The starting design was a 66-residue helical minibinder directed at the crossover junction endodeoxyribonuclease RuvC from Prevotella.

Target sequence: MKVLGIDPGKGGGLAVIDSESHEVIDVTAMPETLADISDFVERHKDAQCAYIEIVHSMPKQGVSSTFTFGQFYGYVQMAVACHKIRCIDVLPSKWQTALSVKSKKDESYTQHKTRLKGKAQQLFPKTKVTLKNADALLIAEYGRMKENGSL

Starting design: DDEIERAERALRRAGVSEELVRETADYARRNPEKSPADIFAVAEAIAYHHARGHSEEGMLDFLRRH

Modelled complex:
């Protein structure tokens, strides 16, 4: 069973894991174009499900960061939807709690991202994990755990 | 609003069904917290997948549930 993990936004990524073998089938930093996002999802249209990180409105954030994030979110949602892949929304707190990687008291953003990368590399030792693709891999792992009943 | 009407016009120009145009507009109305960029990205992606010959059914199902 293939599980697609989606960290939306320009700085995010896409990951596909096999839930039975626990192998990474494919992974990428978020492509820059709708066409490339569409092509990635189409290559994996046999995925059983997708898990996509969602965020709610953040009233104190700048309009430009919300704008960029929303654009790629819409691109990925429609790419998944047009292939009828079951898509499950997940909050960052949910997948981070399940993997025991929530930010720590006084941990900087950069320190937390490095720890997330380290966790993903530990889980997928044969894959080149980067700061861009790490969250997508962890979201896919959360999806694997949910689909296998481990959560 | 003007952004919903712009999305509807763009979808009609792309040749999607009137059902898909209507469901996209209804989705935008049910999700007023989404920015105009979110709505335009959804419309752009719908038009793209329509032009590639993908079925409207999955996108309709998504829009109706959200």
């Amino acid at each position: 069973m293939k599980v697609l993990g989606i960290d939306p936004g320009k700085g995010g990524g896409l990951a596909v894991i096999d839930s039975e073998s626990h192998e990474v089938i494919d992974v990428t930093a978020m492509p820059e174009t709708l066409a490339d996002i569409s092509d990635f999802v189409e290559r994996h249209k046999d995925a059983q499900c997708a898990y996509i990180e969602i965020v709610h409105s953040m009233p104190k954030q700048g309009v430009s960061s919300t704008f960029t994030f929303g654009q790629f979110y819409g691109y990925v949602q429609m790419a998944v939807a047009c292939h009828k892949i079951r898509c499950i929304d997940v909050l960052p707190s949910k997948w981070q709690t399940a993997l025991s990687v929530k930010s720590k008291k006084d941990e900087s953003y950069t320190q937390h991202k490095t720890r997330l990368k380290g966790k993903a590399q530990q889980l997928f030792p044969k894959t080149k994990v980067t700061l861009k693709n790490a969250d997508a891999l962890l979201i896919a792992e959360y999806g694997r755990m949910k689909e296998n009943g481990s959560l | 609003d003007d952004e919903i009407e712009r999305a509807e016009r763009a979808l009609r120009r792309a040749g999607v069904s009137e059902e898909l145009v209507r469901e996209t507009a209804d989705y935008a109305r049910r999700n007023p917290e989404k920015s105009p960029a979110d709505i335009f990205a959804v419309a752009e992606a719908i038009a793209y997948h329509h032009a590639r010959g993908h079925s409207e059914e999955g996108m309709l199902d998504f829009l109706r549930r959200h």

Every structure and every effect on binding described here was computed, not measured.

The binder laid its third helix along a largely helical face of the target. At one end, binder A37, D38 and A41 met target F67, G70, Q71 and Y75. In the middle, binder V42, A45 and I46 gathered around target M78, while binder E44 and Y48 covered target L34. At the other end, binder H49 and R52 reached the region of target S38. From the fourth helix, binder M59 and F62 closed over target M78 and A81, and binder E57 formed a salt bridge with target K84.

The first candidate combined A41T and E44W, and predicted binding was greatly reduced. The alanine had rested against target Q71 and Y75, and the glutamate had hydrogen-bonded to that tyrosine. No reliable pose emerged, so crowding by the two larger side chains is only a plausible explanation.

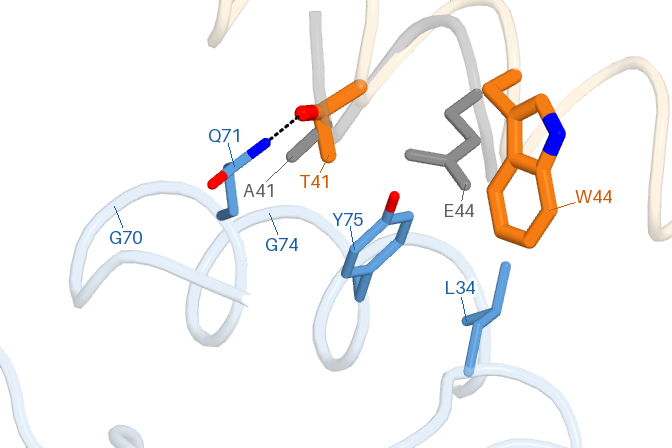
A41T and E44W near target L34, Q71 and Y75, with old side chains in gray, new ones in orange and target residues in blue. In every panel, a dashed line is a polar contact in that particular model; some don't hold up in repeat predictions, and the text doesn't count them.

H49R with R52Y was predicted to be very harmful. The histidine had nestled among target S38, A79 and C82, and the arginine had paired with target D39 and E42. A long, charged side chain may fit the histidine's niche poorly, but the modelled complex was too uncertain to tell.

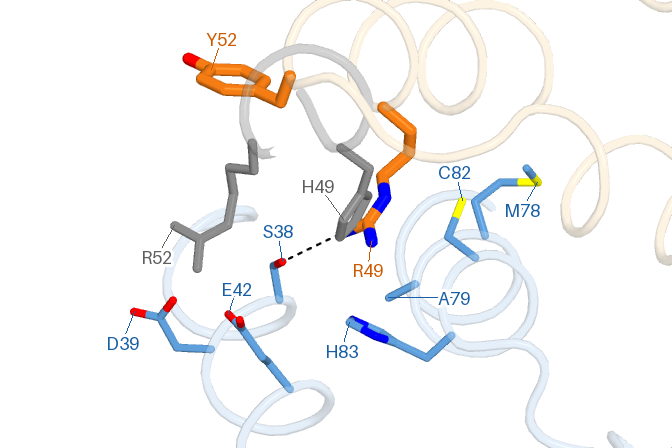
H49R and R52Y beside target S38, D39, E42 and C82.

H49V and H54V together sharply reduced predicted binding. Both histidines had touched target C82, one from the third helix and one from the following loop. Two short valines might leave that patch uncovered, although this binder could not be placed with confidence.

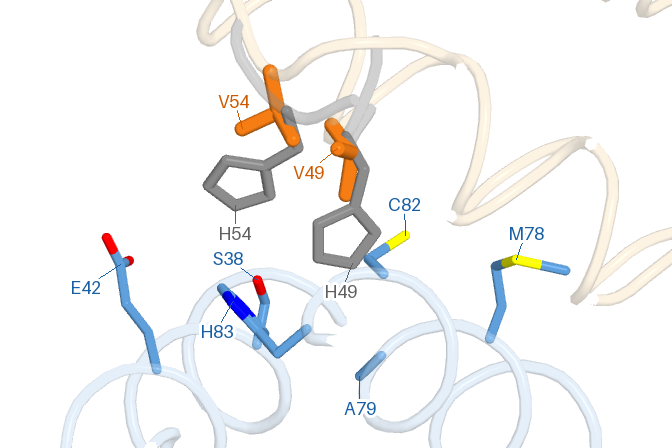
H49V and H54V around target A79, C82 and H83.

With A37R and V42A, predicted binding was much reduced. The arginine still lay against target F67 and added a hydrogen bond to target Q71, but the new alanine scarcely reached target M78. Lost hydrophobic packing at the centre may have outweighed a polar gain at the edge.

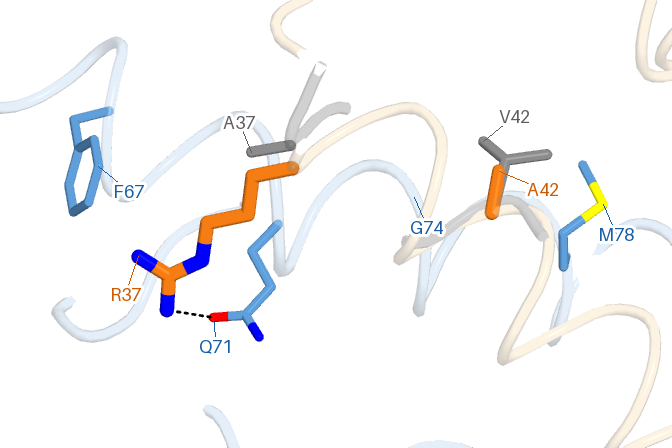
A37R and V42A with target F67, Q71 and M78.

Y27F plus A45L was predicted to be strongly harmful. Binder residue 27 lost a faint contact with target Q77. The leucine kept the alanine's partners, target Y75 and M78, and added target L34, but the binder shifted and gave up contacts with target F67, G70 and Q71. The extra bulk probably levered the helix out of position.

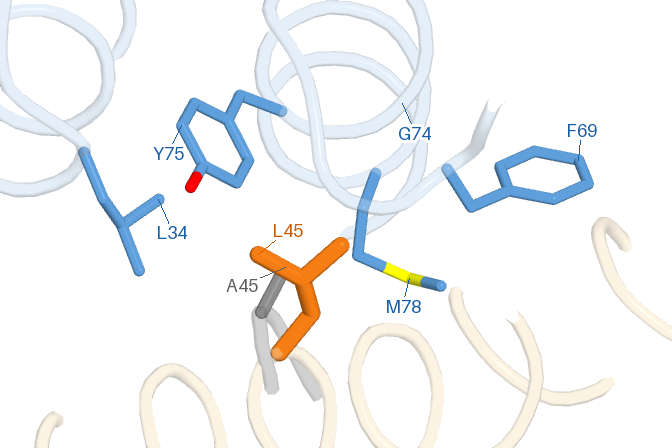
A45L among target L34, Y75 and M78.

Pairing R52Y with M59A also greatly reduced predicted binding. The edits removed the arginine's charge and a methionine that had spanned target M78, A81 and C82. A gap over that hydrophobic patch is a reasonable suspect, though there was no trustworthy pose to check.

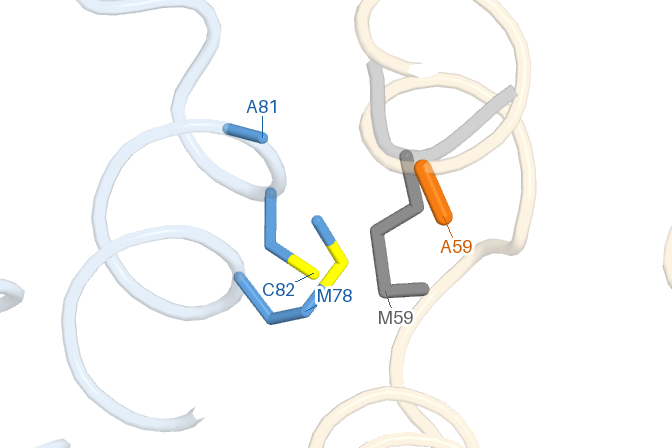
M59A facing target M78, A81 and C82.

A41S with R52L left predicted binding essentially unchanged. Serine, still small, sat against target Q71 and Y75 as alanine had. Leucine lost the salt bridges to target D39 and E42 and only grazed target S38, suggesting that those bridges were dispensable. The starting design remained the running best.

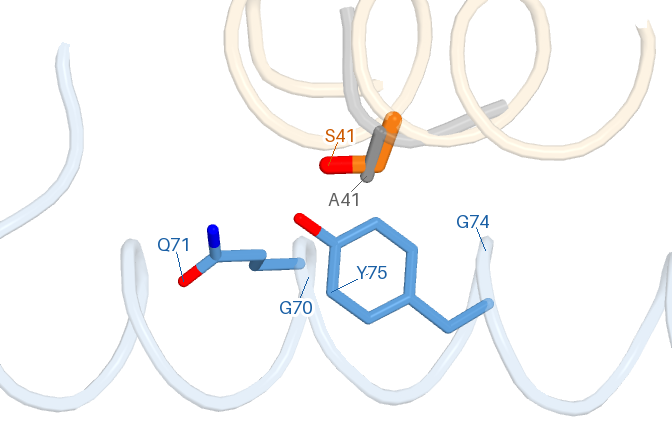
A41S next to target Q71, G74 and Y75.

V42I and R52A improved predicted binding. Isoleucine stayed on target M78, offering one more carbon than valine, while alanine made no lasting contact with the target. Fuller burial of the methionine could explain the gain, though neither edit was tested alone. Both were carried forward in the new running best.

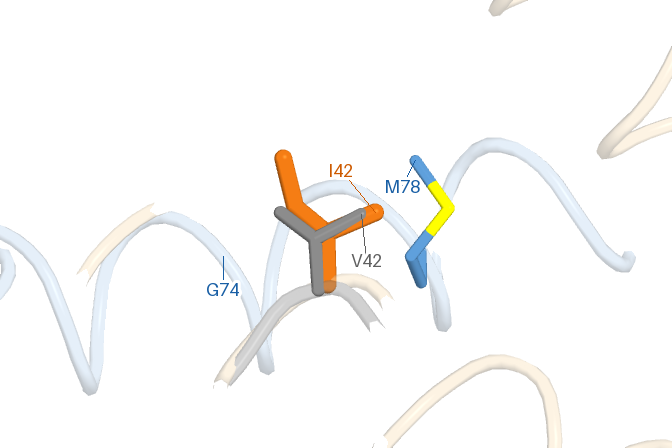
V42I alongside target G74 and M78.

On that background, A45S and G58A were predicted to be harmful. Serine lost the contact with target Y75, and the new alanine reached target C82. Despite some gains elsewhere, binder I42 left target M78 and binder E57 parted from target K84. A hydroxyl may be unwelcome in the hydrophobic middle of the interface.

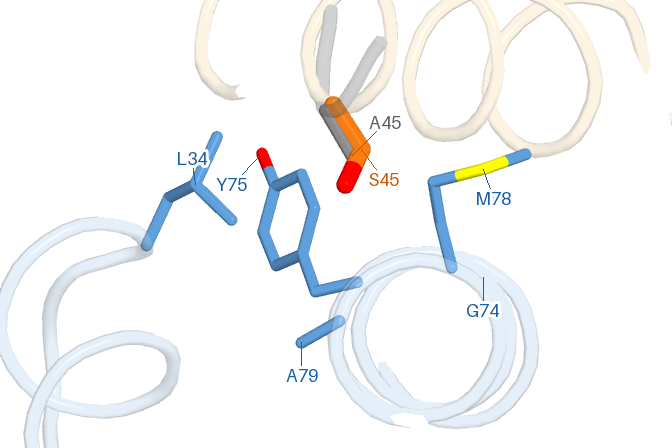
A45S amid target L34, Y75 and M78.

The candidate carrying E44V and Y48I had severely reduced predicted binding. Glutamate had engaged target L34 and Y75, and tyrosine had spread over target L34, A35 and S38. The shorter, branched replacements probably lack that reach and cannot form side-chain hydrogen bonds, but their placement was unresolved.

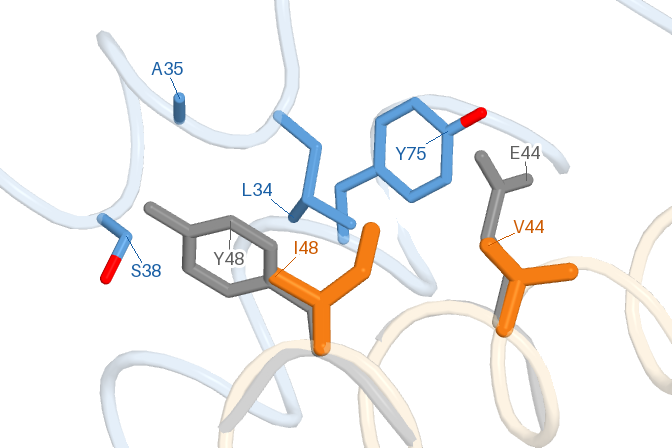
E44V and Y48I laid onto the earlier design's pose, with target L34, A35, S38 and Y75.

D38Y together with H49N was predicted to be helpful. Aspartate had touched only target G70, whereas tyrosine lay across target M58, G70, Y73, G74 and Q77 and hydrogen-bonded to the last. Glycines leave a flat stretch on a helix that can suit an aromatic ring, which makes this the likelier source of the gain, since the asparagine retained only target C82. Both edits entered the running best.

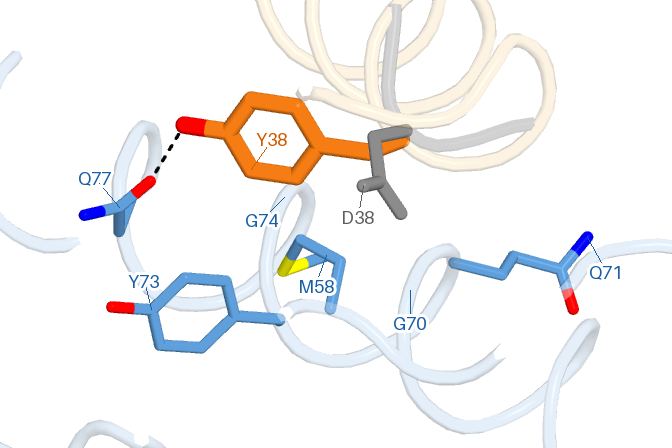
D38Y with target M58, G70, Y73, G74 and Q77.

Predicted binding was greatly reduced by Y38M and A45D. The pair removed the new ring and put a carboxylate where alanine had met target Y75 and M78. Burying an unpaired charge is usually costly, though without a dependable pose that remains an inference.

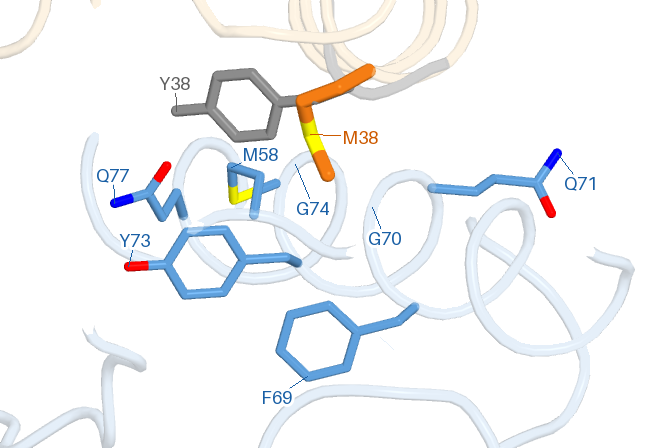
Y38M overlaid on the earlier design's pose, near target G70, Y73, G74 and Q77.

A41R with E57Q was predicted to be highly harmful. The alanine had fitted closely against target Q71, G74 and Y75, probably leaving little room for arginine, and neutral glutamine cannot keep a salt bridge to target K84. No convincing bound arrangement was found.

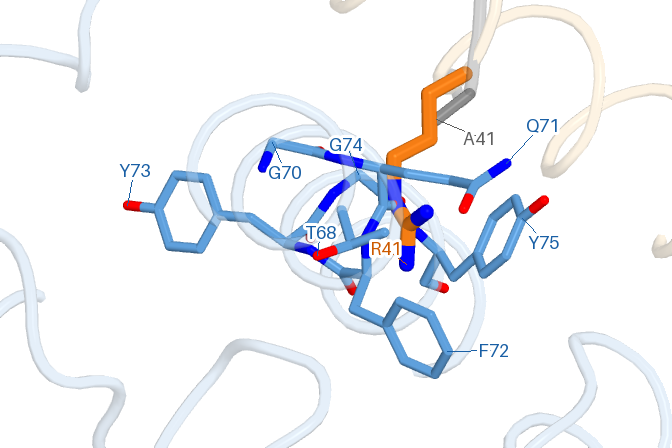
A41R placed on the earlier design's pose, among target Q71, G74 and Y75.

H54G and F62R reduced predicted binding by a wide margin. Glycine gave up the histidine's contacts with target E42, C82 and H83. Arginine stayed on target M78 and A81, hydrogen-bonded to target Q77 and paired with target D89. Those polar links apparently could not make up for losing both rings.

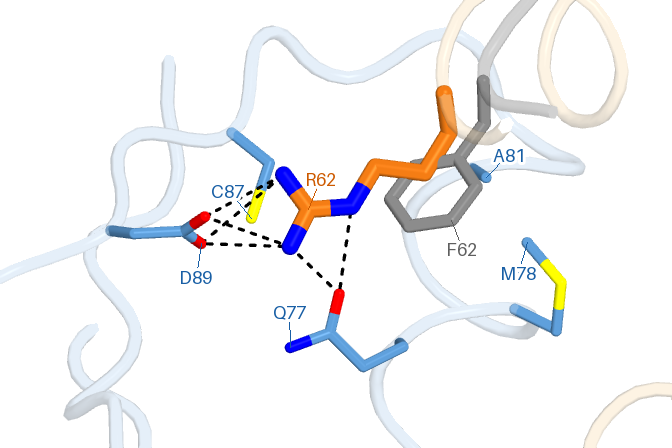
F62R with target Q77, M78, A81 and D89.

For A41N with F62L, predicted binding was again much reduced. Asparagine held only target Q71, and leucine added target F67 to the phenylalanine's former partners. The binder moved, separating its A37 from target F67 and its E44 from target L34, perhaps because asparagine was too large for its site.

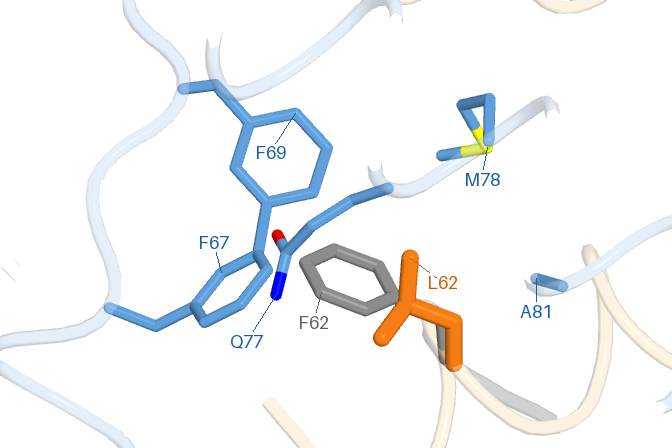
F62L near target F67, Q77, M78 and A81, with the old binder laid onto the new pose.

Y38E plus N49G was predicted to be very harmful. Glutamate offers no ring to cover target G70 and G74, and glycine removes the side chain that met target C82 while tending to loosen a helix. Either could have mattered, as the pose was left in doubt.

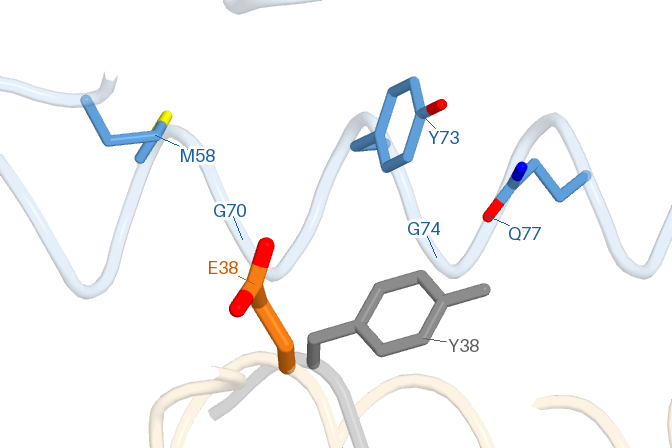
Y38E beside target G70, Y73, G74 and Q77.

N49K and G58M reduced predicted binding. Lysine kept target C82 and hydrogen-bonded to target S38, and the new methionine reached target C82 and K84. However, binder Y38 stopped packing against target Q77, and binder A45 against target Y75. Additions at one end may have disturbed the fit further along.

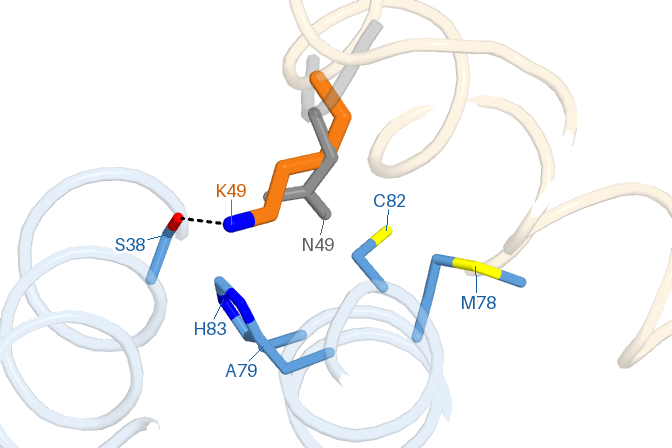
N49K near target S38, A79 and C82.

E33L with F62L was predicted to be harmful. Binder residue 33 only brushed target M58 before and after, and leucine 62 kept the phenylalanine's partners, target Q77, M78 and A81. Binder S55 even gained a backbone hydrogen bond to target C82, so the contacts do not explain this result.

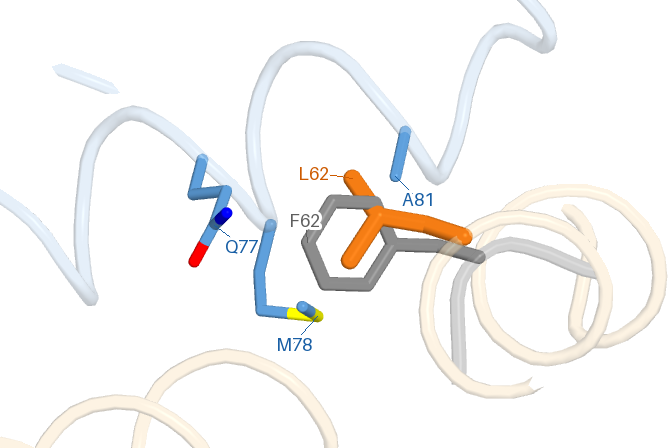
F62L facing target Q77, M78 and A81.

With A41G and N49I, predicted binding was improved. Glycine only skimmed target Q71, G74 and Y75, while isoleucine kept target C82 and added target M78. A few contacts lapsed, but binder A37 gained target G70, binder F40 gained target F67, and binder E44 hydrogen-bonded to target Q71. Losing the methyl group may have let the helix settle closer as isoleucine extended the hydrophobic centre. Both edits were kept.

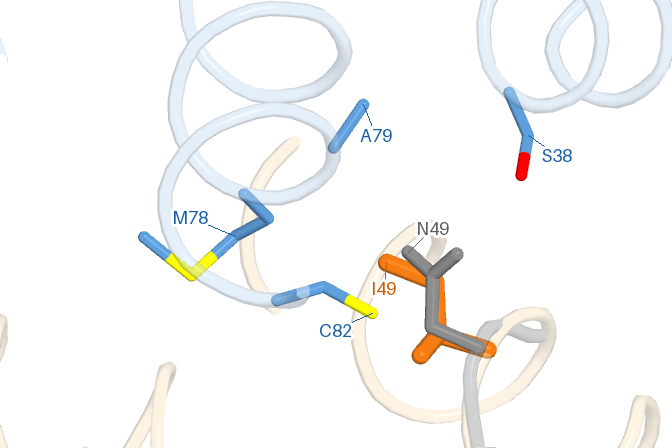
N49I among target S38, M78, A79 and C82.

That candidate was the best overall. It differed from the start by D38Y, A41G, V42I, H49I and R52A, and its predicted binding was greatly improved, with a confidently modelled interface.

Final design: DDEIERAERALRRAGVSEELVRETADYARRNPEKSPAYIFGIAEAIAYIHAAGHSEEGMLDFLRRH

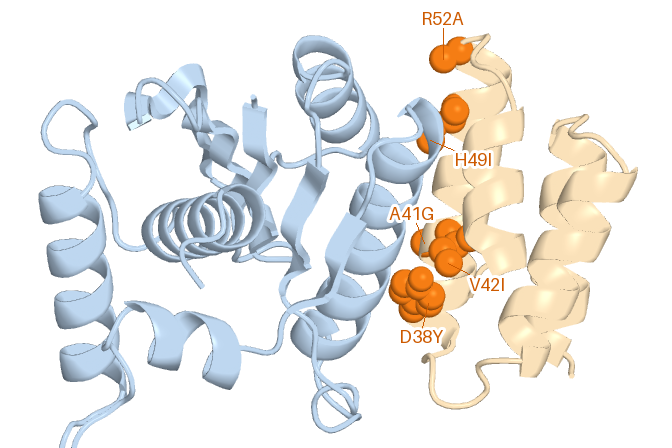
The final complex, with the target in pale blue, the binder in pale orange and side chains that differ from the start as orange spheres.

For this target, the predictions favor a hydrophobic collar around target M78, built from isoleucines at binder positions 42, 46 and 49 together with binder A45, M59 and F62. They favor tyrosine at binder position 38, lying over target G70 and G74 and hydrogen-bonding to target Q77, and a very small residue at binder position 41. Around the rim, they support keeping binder E44 on target Y75, binder Y48 on target L34, binder H54 on target C82 and binder E57 on target K84. Binder position 52 appears to need no salt bridge.

Because the edits came in pairs, the warnings are inferences. The predictions argue against anything larger than serine at binder position 41, bulk or polarity at 45, a positive charge at 49, trimming 42 or 59 to alanine, and removing the rings at 38, 48, 54 or 62. Overall, they favor a close fit along the third helix over extra polar contacts at its edges.